# Swapping side chains on a minibinder for an archease domain

The target is an archease domain-containing protein from Chloroflexota.

Target sequence: MNGYKEVEHTADIALQVWAEDFYTLLRKAAEGLYALMGVKLATASTLQRLFTLPQGSKETILVDFLTELLFLVEEDGLFLSGFCFDASQDAISVRSTGEKILTLSREIKAVTFHNLHVETTDQGFSTTITFDV

Starting binder sequence: GFEKFLERLPYQEDPGHFFMLYANYRRRKAAEEGLSEEQFKEQLRELFRLIQERMSPEVVRQVRPVFERFQQ

Here is the predicted structure of the unmutated complex.
Amino acid sequence: MNGYKEVEHTADIALQVWAEDFYTLLRKAAEGLYALMGVKLATASTLQRLFTLPQGSKETILVDFLTELLFLVEEDGLFLSGFCFDASQDAISVRSTGEKILTLSREIKAVTFHNLHVETTDQGFSTTITFDV
Amino acid sequence: GFEKFLERLPYQEDPGHFFMLYANYRRRKAAEEGLSEEQFKEQLRELFRLIQERMSPEVVRQVRPVFERFQQ
């Protein structure tokens, strides 16, 4: 009897998110991302952040939104919450509160489109988001 | 520096789009830090030189037109 078996060592993790409307889906996805990263906040003051996302499919908007959050974590050490979304024909404006991050327990390398589908359900929207770690 | 972005770029299915997001992010950051538009464009030129040096020809081809739009 001879053989070998590959041990699973993928660096991928996934987050399942659901919400009553698309912007609430984005808010819950942000909360989930920060939970996956193990964010601990400093007791510092808050500040405002404003950015825009290009219009596109719900999947593209979701990936772009979470990717922007990763830039803020990695380059500015900022955690965002209290999101307000304002859509125009060409863009979605996102306004939020920012807080300084004290520590992270996990690095995320990318938000992926792998098997990404934002499904419309009777109760709103549902998706599973895969991250490279 | 640009090291985190450069580490992530090869993982991207659409590197031109990812560069656009990052360039817009860097433009906002530059403005907040009091840098001029020309200083921002210089930062992007430095980043694109690193992309040309370190990334595949396919990635460079996809990023170049986006980079050029930010230089106008």
């Amino acid at each position: 009897m001879n053989g070998y078996k590959e041990v699973e060592h993928t660096a991928d993790i996934a987050l399942q998110v659901w919400a009553e409307d698309f912007y609430t889906l984005l808010r819950k996805a942000a909360e989930g991302l920060y939970a996956l990263m193990g964010v601990k906040l400093a007791t510092a003051s808050t500040l405002q952040r404003l950015f825009t996302l290009p219009q596109g499919s719900k999947e593209t908007i979701l990936v772009d939104f979470l990717t922007e959050l990763l830039f803020l974590v990695e380059e500015d050490g900022l955690f965002l919450s209290g999101f307000c979304f304002d859509a125009s024909q060409d863009a979605i404006s996102v306004r939020s509160t920012g807080e300084k991050i004290l520590t992270l327990s996990r690095e995320i390398k990318a938000v992926t489109f792998h098997n990404l589908h934002v499904e419309t359900t009777d109760q709103g929207f549902s998706t599973t988001i895969t991250f490279d770690v | 520096g640009f090291e985190k972005f450069l580490e992530r770029l090869p993982y991207q299915e659409d590197p031109g789009h990812f560069f656009m997001l990052y360039a817009n992010y860097r433009r906002r950051k530059a403005a907040e830090e009091g840098l001029s538009e020309e200083q921002f464009k210089e930062q992007l030129r430095e980043l694109f030189r690193l992309i040309q040096e370190r990334m595949s020809p396919e990635v460079v081809r996809q990023v170049r037109p986006v980079f050029e739009r930010f230089q106008q």

Every structure and outcome here comes from comparing computed models, and none is measured.

## Design 1: R8K and Y25Q

How do the binder swaps R8K and Y25Q affect complex formation with the target?

Complex formation is predicted to be strongly disfavoured relative to the parent sequence, the best design so far, which here is the starting binder. On helix 1, K8 keeps arginine's salt bridge to target E74 but loses the one to E107. On helix 2, Y25 lies against target F71, L72 and E75 and hydrogen-bonds to D76, whereas Q25 touches only F71. Either loss could be responsible, and neither swap is kept.

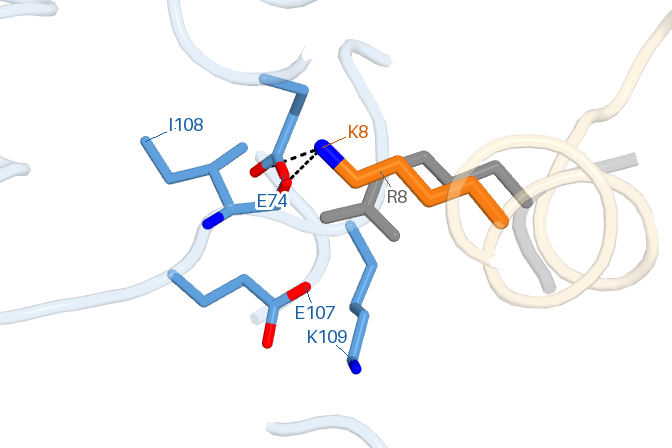
R8K beside target E74, E107, I108 and K109, with the old side chain gray, the new one orange and target residues blue. These views use one predicted model apiece and draw its polar contacts as dashes; some don't hold up in repeat predictions, and the text doesn't count them.

## Design 2: L21K

Does L21K make this binder stickier to the target?

No, it is predicted to be far less sticky. L21, on helix 2, nestles against target D64, T67 and F71. Lysine loses F71 and forms no salt bridge with D64, suggesting that this spot suits a nonpolar side chain despite the nearby acid. Leucine stays.

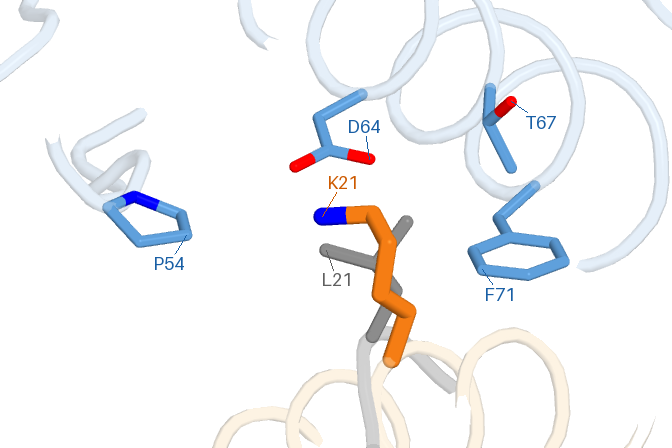
L21K with target P54, D64, T67 and F71.

## Design 3: K4Y and H17Q

What do K4Y and H17Q do to affinity for the target?

They sharply reduce predicted affinity and are dropped. On helix 1, Y4 trades lysine's salt bridge to target E107 for contact with F71 and E74. On helix 2, Q17 still hydrogen-bonds to target D64 but lacks histidine's close fit against it. Binder R8 also loses its bonds to target E74 and the I108 backbone. The two swaps' effects cannot be separated.

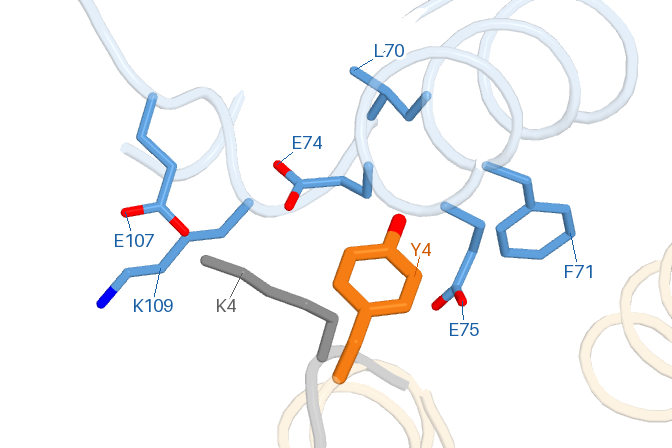
K4Y with target F71, E74, E107 and their neighbours.

## Design 4: Y25E and R28F

What is the binding consequence of Y25E with R28F?

Decline, and the predicted drop is large. In the parent sequence, Y25 covers target F71, L72 and E75, while R28, a turn along helix 2, touches target F51 and pairs with E68. The variant cannot be placed reliably on the target, so its contacts are unknown. An acid facing target E75 and D76 is one plausible cause, and removing the charge that pairs with E68 is another. Both swaps are discarded.

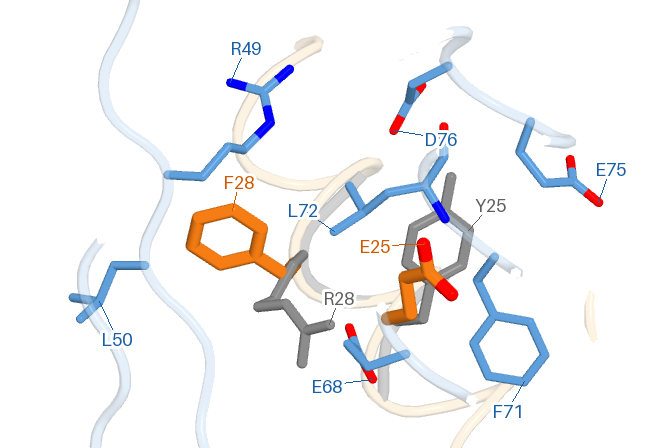
Y25E and R28F laid onto the earlier design's pose, near target E68, F71, L72, E75 and D76.

## Design 5: A31R

What outcome would you predict for complex formation after A31R?

The swap is predicted to leave complex formation essentially unaffected. Neither alanine nor arginine makes lasting contact with the target from this part of helix 2, so the new charge apparently finds no partner. The parent sequence keeps A31.

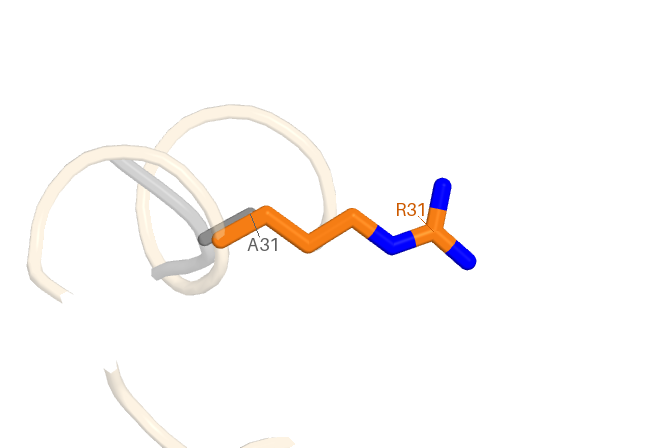
A31R, with no target residue close enough to draw.

## Design 6: G1E

Is the binder stickier with G1E?

No, it is modelled as about equally sticky. G1, at the binder's N-terminus, only grazes target E75, and glutamate settles into no regular contact. There seems to be little to lose here, and the swap is not retained.

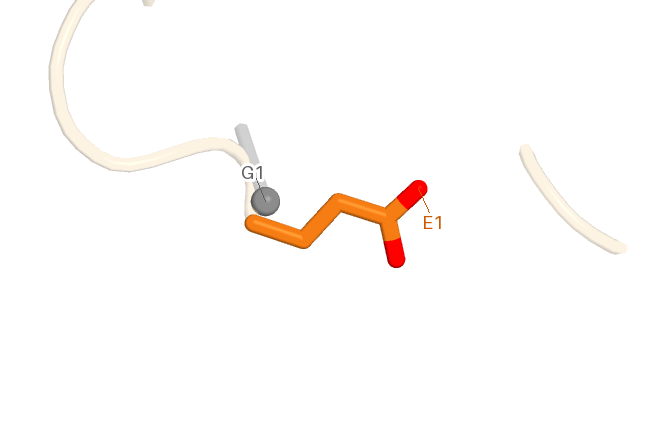
G1E, with no target residue near enough to show.

## Design 7: F18Y

What happens to affinity with F18Y?

Predicted affinity rises, and Y18 joins the parent sequence. Both rings rest against target T67 and F71 from helix 2, so tyrosine preserves the aromatic fit. Its hydroxyl gains no hydrogen bond to the target, and binder R8 loses one to the backbone of target I108. The contacts do not explain the gain.

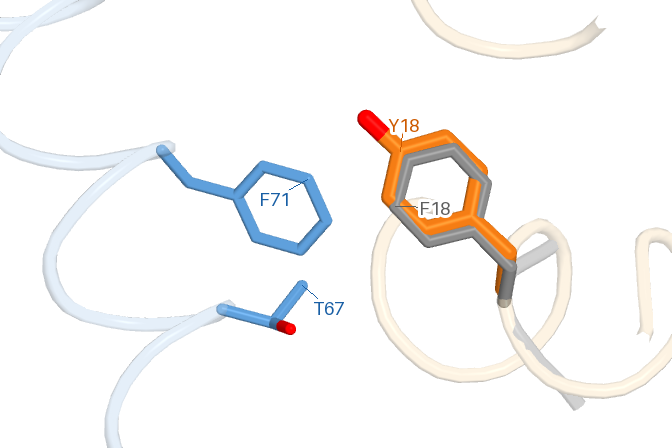
F18Y with target T67 and F71.

## Design 8: Y18R

Which word describes the effect of Y18R on binding?

Decline, predicted to be steep. Arginine still touches target F71 but loses T67, and binder Y11 comes away from target K109 and D132. A flexible, charged chain probably cannot fill the space that a six-membered ring occupies. Y18 stays.

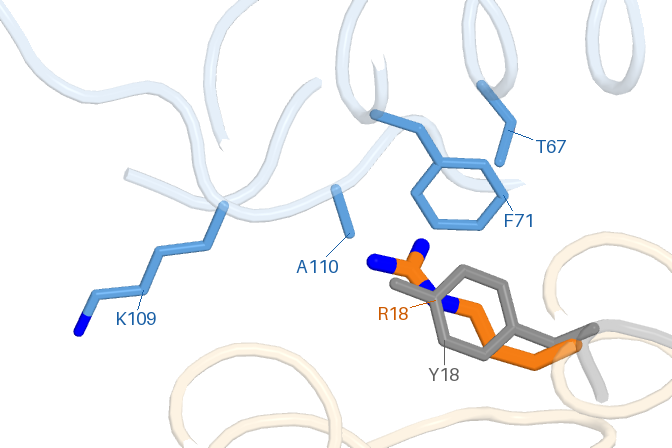
Y18R with target T67, F71, K109 and A110.

## Design 9: Y18W

How does complex formation respond to Y18W?

It is predicted to be strongly disfavoured. Like arginine, tryptophan keeps target F71 and loses T67, and binder Y11 again loses its contacts. Being aromatic is apparently not enough, since the larger double ring may be unable to sit against both target residues. The parent sequence keeps tyrosine.

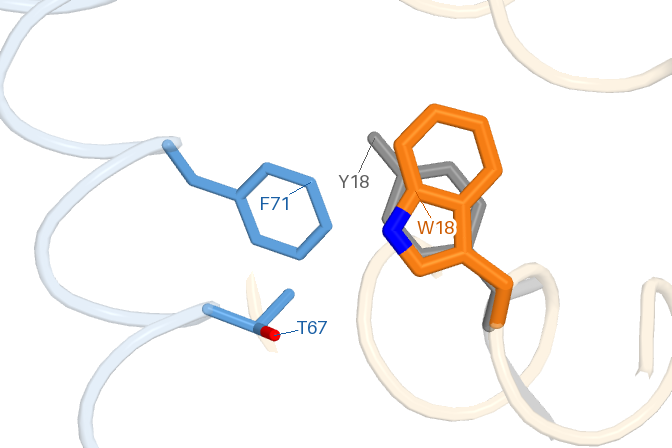
Y18W with target T67 and F71.

## Design 10: R8I and Y22R

Do R8I and Y22R make the binder stickier?

No, it is expected to be less sticky, so neither is kept. I8 still leans on target K109 but cannot form arginine's salt bridges to E74 and E107. On helix 2, R22 maintains contact with target F71 and E75, replacing a hydrogen bond to E75 with a salt bridge. The lost bridges are a plausible cause, although neither swap is tested alone.

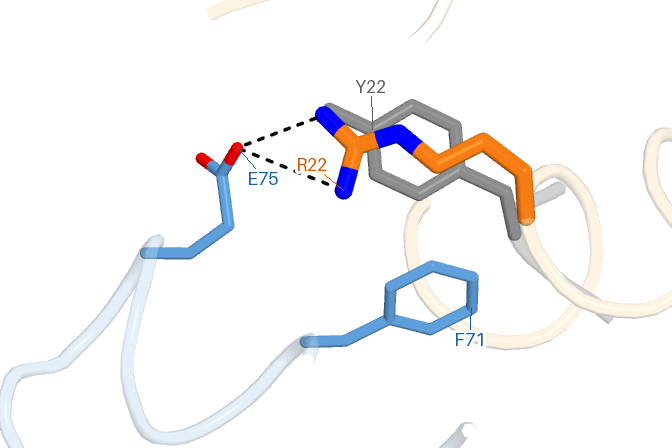
Y22R with target F71 and E75.

## Design 11: R28G and K29Q

What do R28G and K29Q do to affinity?

They reduce computed affinity and are set aside. G28 gives up contact with target F51 and the salt bridge to E68, and glycine may also loosen helix 2. K29 pairs with target E75 and D76, whereas Q29 offers only a hydrogen bond to D76. Both swaps remove positive charge facing an acidic surface, and either may contribute.

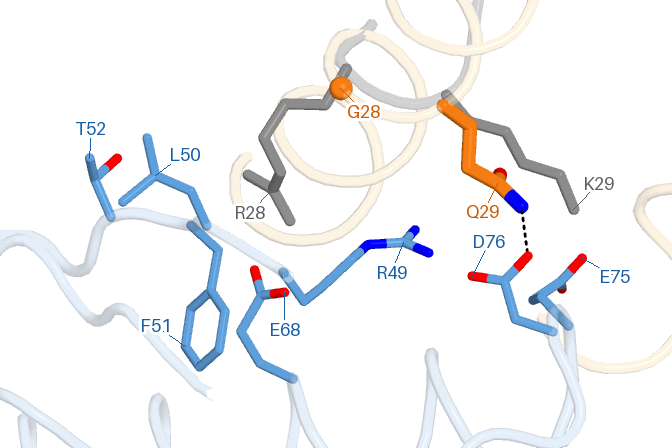
R28G and K29Q with target F51, E68, E75, D76 and their neighbours.

## Design 12: E13Q

What consequence does E13Q have for binding?

None, or nearly none, is predicted. E13, in the loop between helices 1 and 2, sits against target F113 and hydrogen-bonds to its backbone. Q13 only brushes F113, while the backbone of binder G1 gains a hydrogen bond to target E75. The loop contact may be minor, or its loss offset. E13 remains.

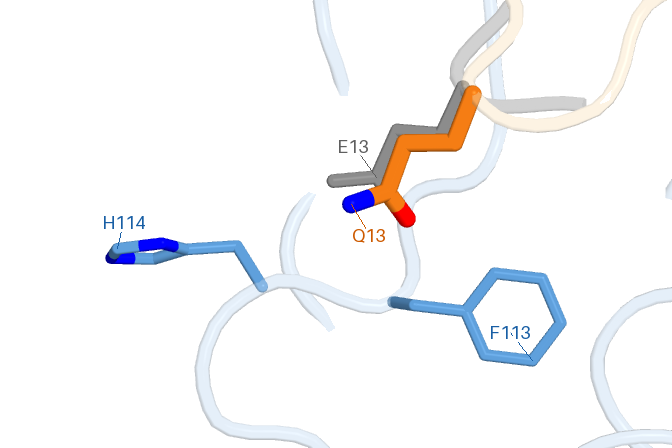
E13Q with target F113 and H114.

## Design 13: Y11R

What would you expect Y11R to do to complex formation?

It is predicted to leave complex formation much the same. Y11, on helix 1, lies against target K109 and D132. Arginine forms a salt bridge with D132 but also approaches the positive K109, so attraction and repulsion may cancel. The parent sequence is unchanged.

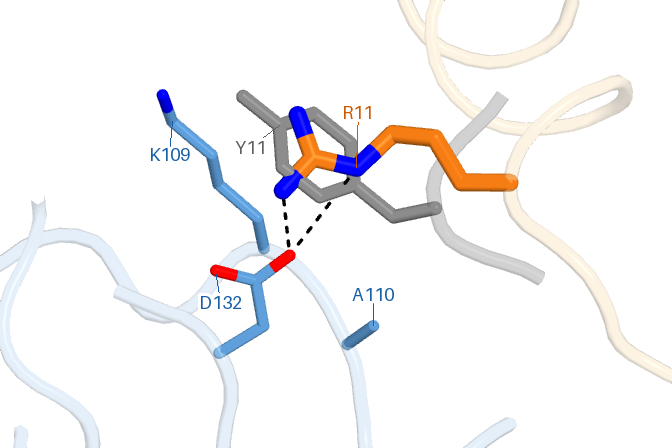
Y11R with target K109, A110 and D132.

## Design 14: L21F

Does L21F give a stickier binder?

No, the modelled binder is less sticky. Phenylalanine keeps target D64 and F71 and reaches L53, P54 and E68, but loses T67. Binder Y11 also loses its contacts. Touching more residues need not mean fitting better, and leucine's smaller, branched shape probably suits this site. L21 is retained.

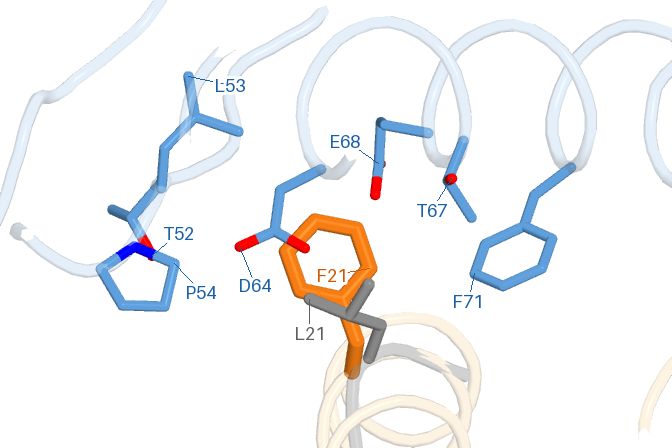
L21F with target L53, P54, D64, T67, E68 and F71.

## Design 15: E32L and Q39E

Where does affinity go with E32L and Q39E?

Predicted affinity goes up, and both swaps enter the parent sequence. Near the end of helix 2, E32 has no stable partner, whereas L32 rests on target R49. Position 39, on helix 3, makes no consistent contact before or after. The new packing, or removal of an acid near target D76, may help, but neither swap is isolated. Binder Y11 loses its contacts here too, suggesting they are dispensable.

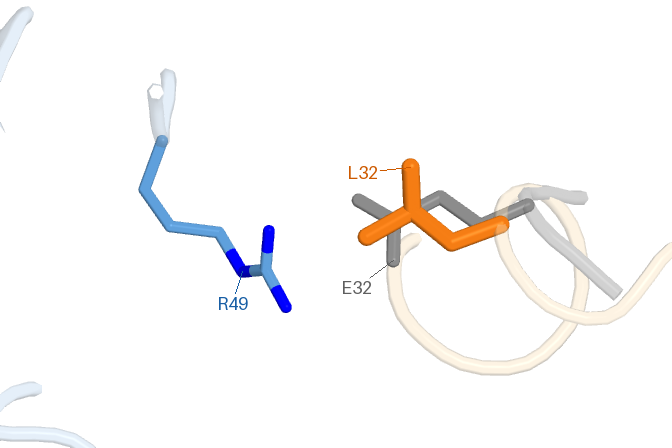
E32L with target R49.

## Design 16: L32R

What verdict sums up the effect of L32R on binding?

None, as predicted binding stays about level. Arginine still lies along target R49 and adds a salt bridge to D76, perhaps offset by repulsion from R49. The position appears to accept either a nonpolar or a long positive side chain. L32 stays.

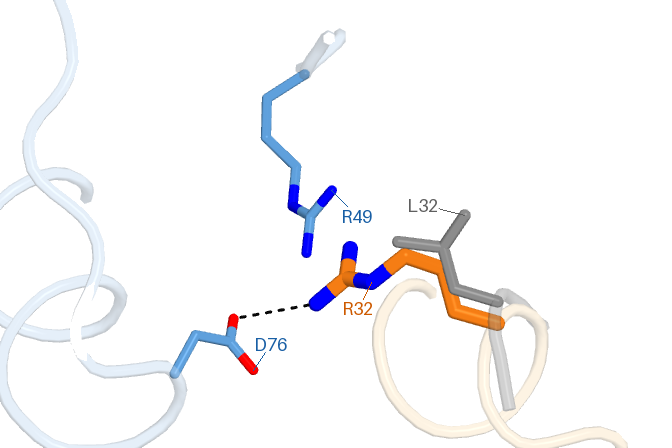
L32R with target R49 and D76.

## Design 17: E7D and P65V

How do E7D and P65V bear on complex formation?

They are predicted to leave it largely unaffected. Position 7 on helix 1 and position 65 on helix 4 hold no persistent target contact in either design, which probably explains the tolerance. Neither swap is carried forward.

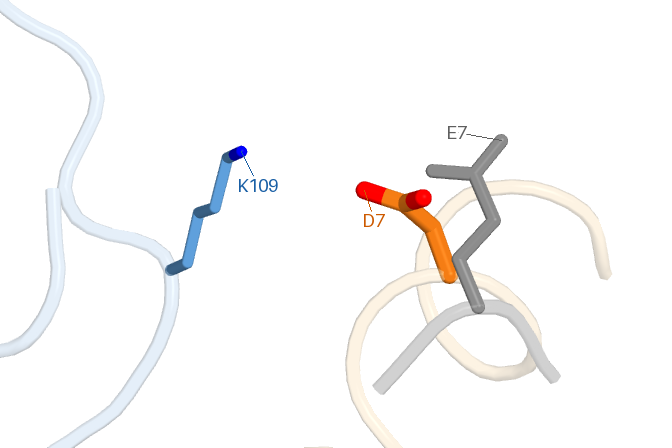
E7D with target K109.

## Design 18: M20R and A31R

Is the binder stickier with M20R and A31R?

No, it is predicted to be less sticky, and the parent sequence stands. M20, on helix 2, lightly touches target P54, while neither new arginine engages the target steadily. A31R alone is neutral in an earlier parent sequence, so M20R is the likelier cause, though so faint a contact hardly explains the decline.

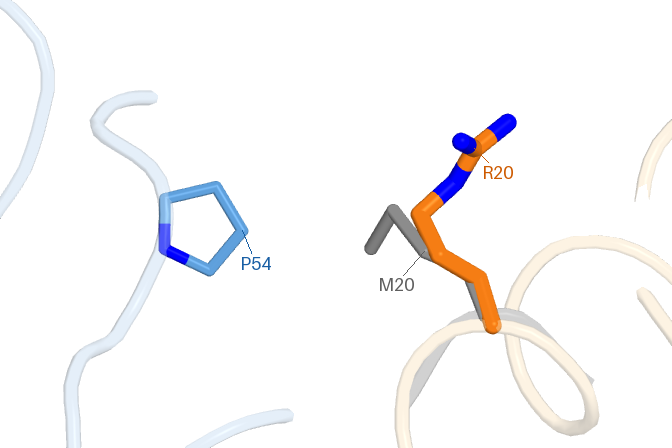
M20R with target P54.

## What this target wants from a binder

The best overall is design 15, which carries F18Y, E32L and Q39E and is predicted to bind far better than the starting binder, with a confidently modelled interface.

Final sequence: GFEKFLERLPYQEDPGHYFMLYANYRRRKAALEGLSEEEFKEQLRELFRLIQERMSPEVVRQVRPVFERFQQ

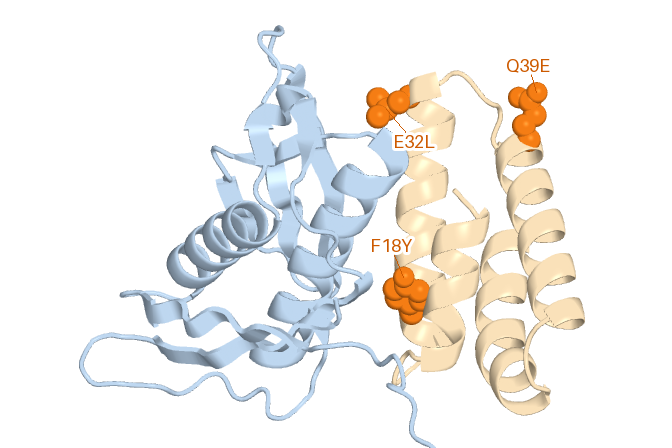
The final complex, with the target pale blue, the binder pale orange and side chains that differ from the start as orange spheres.

The predictions favour a binder whose helix 2 surrounds target F71 with Y18, L21, Y22 and Y25. Tyrosine does best of the residues tried at position 18, and leucine at 21. Each touches both target T67 and F71, and every replacement that loses either contact fares worse. Y22 and Y25 add hydrogen bonds to target E75 and D76, though they are tested only in paired swaps.

Around this core, the models favour positive side chains facing the target's acids: binder K4 and R8 at target E74 and E107, binder R28 at target E68, and binder K29 at target D76. This evidence also comes from paired swaps, as does that for binder H17 at target D64. Binder R26 pairs with target E75 but is never varied. At binder position 32, leucine and arginine serve about equally against target R49.

The predictions argue against positive charge or much larger side chains at binder positions 18 and 21, against removing the ring at 25 or the surrounding salt bridges, and probably against arginine at 20. The swaps tried at positions 1, 7, 11, 13, 31 and 65 appear tolerated but bring no predicted gain.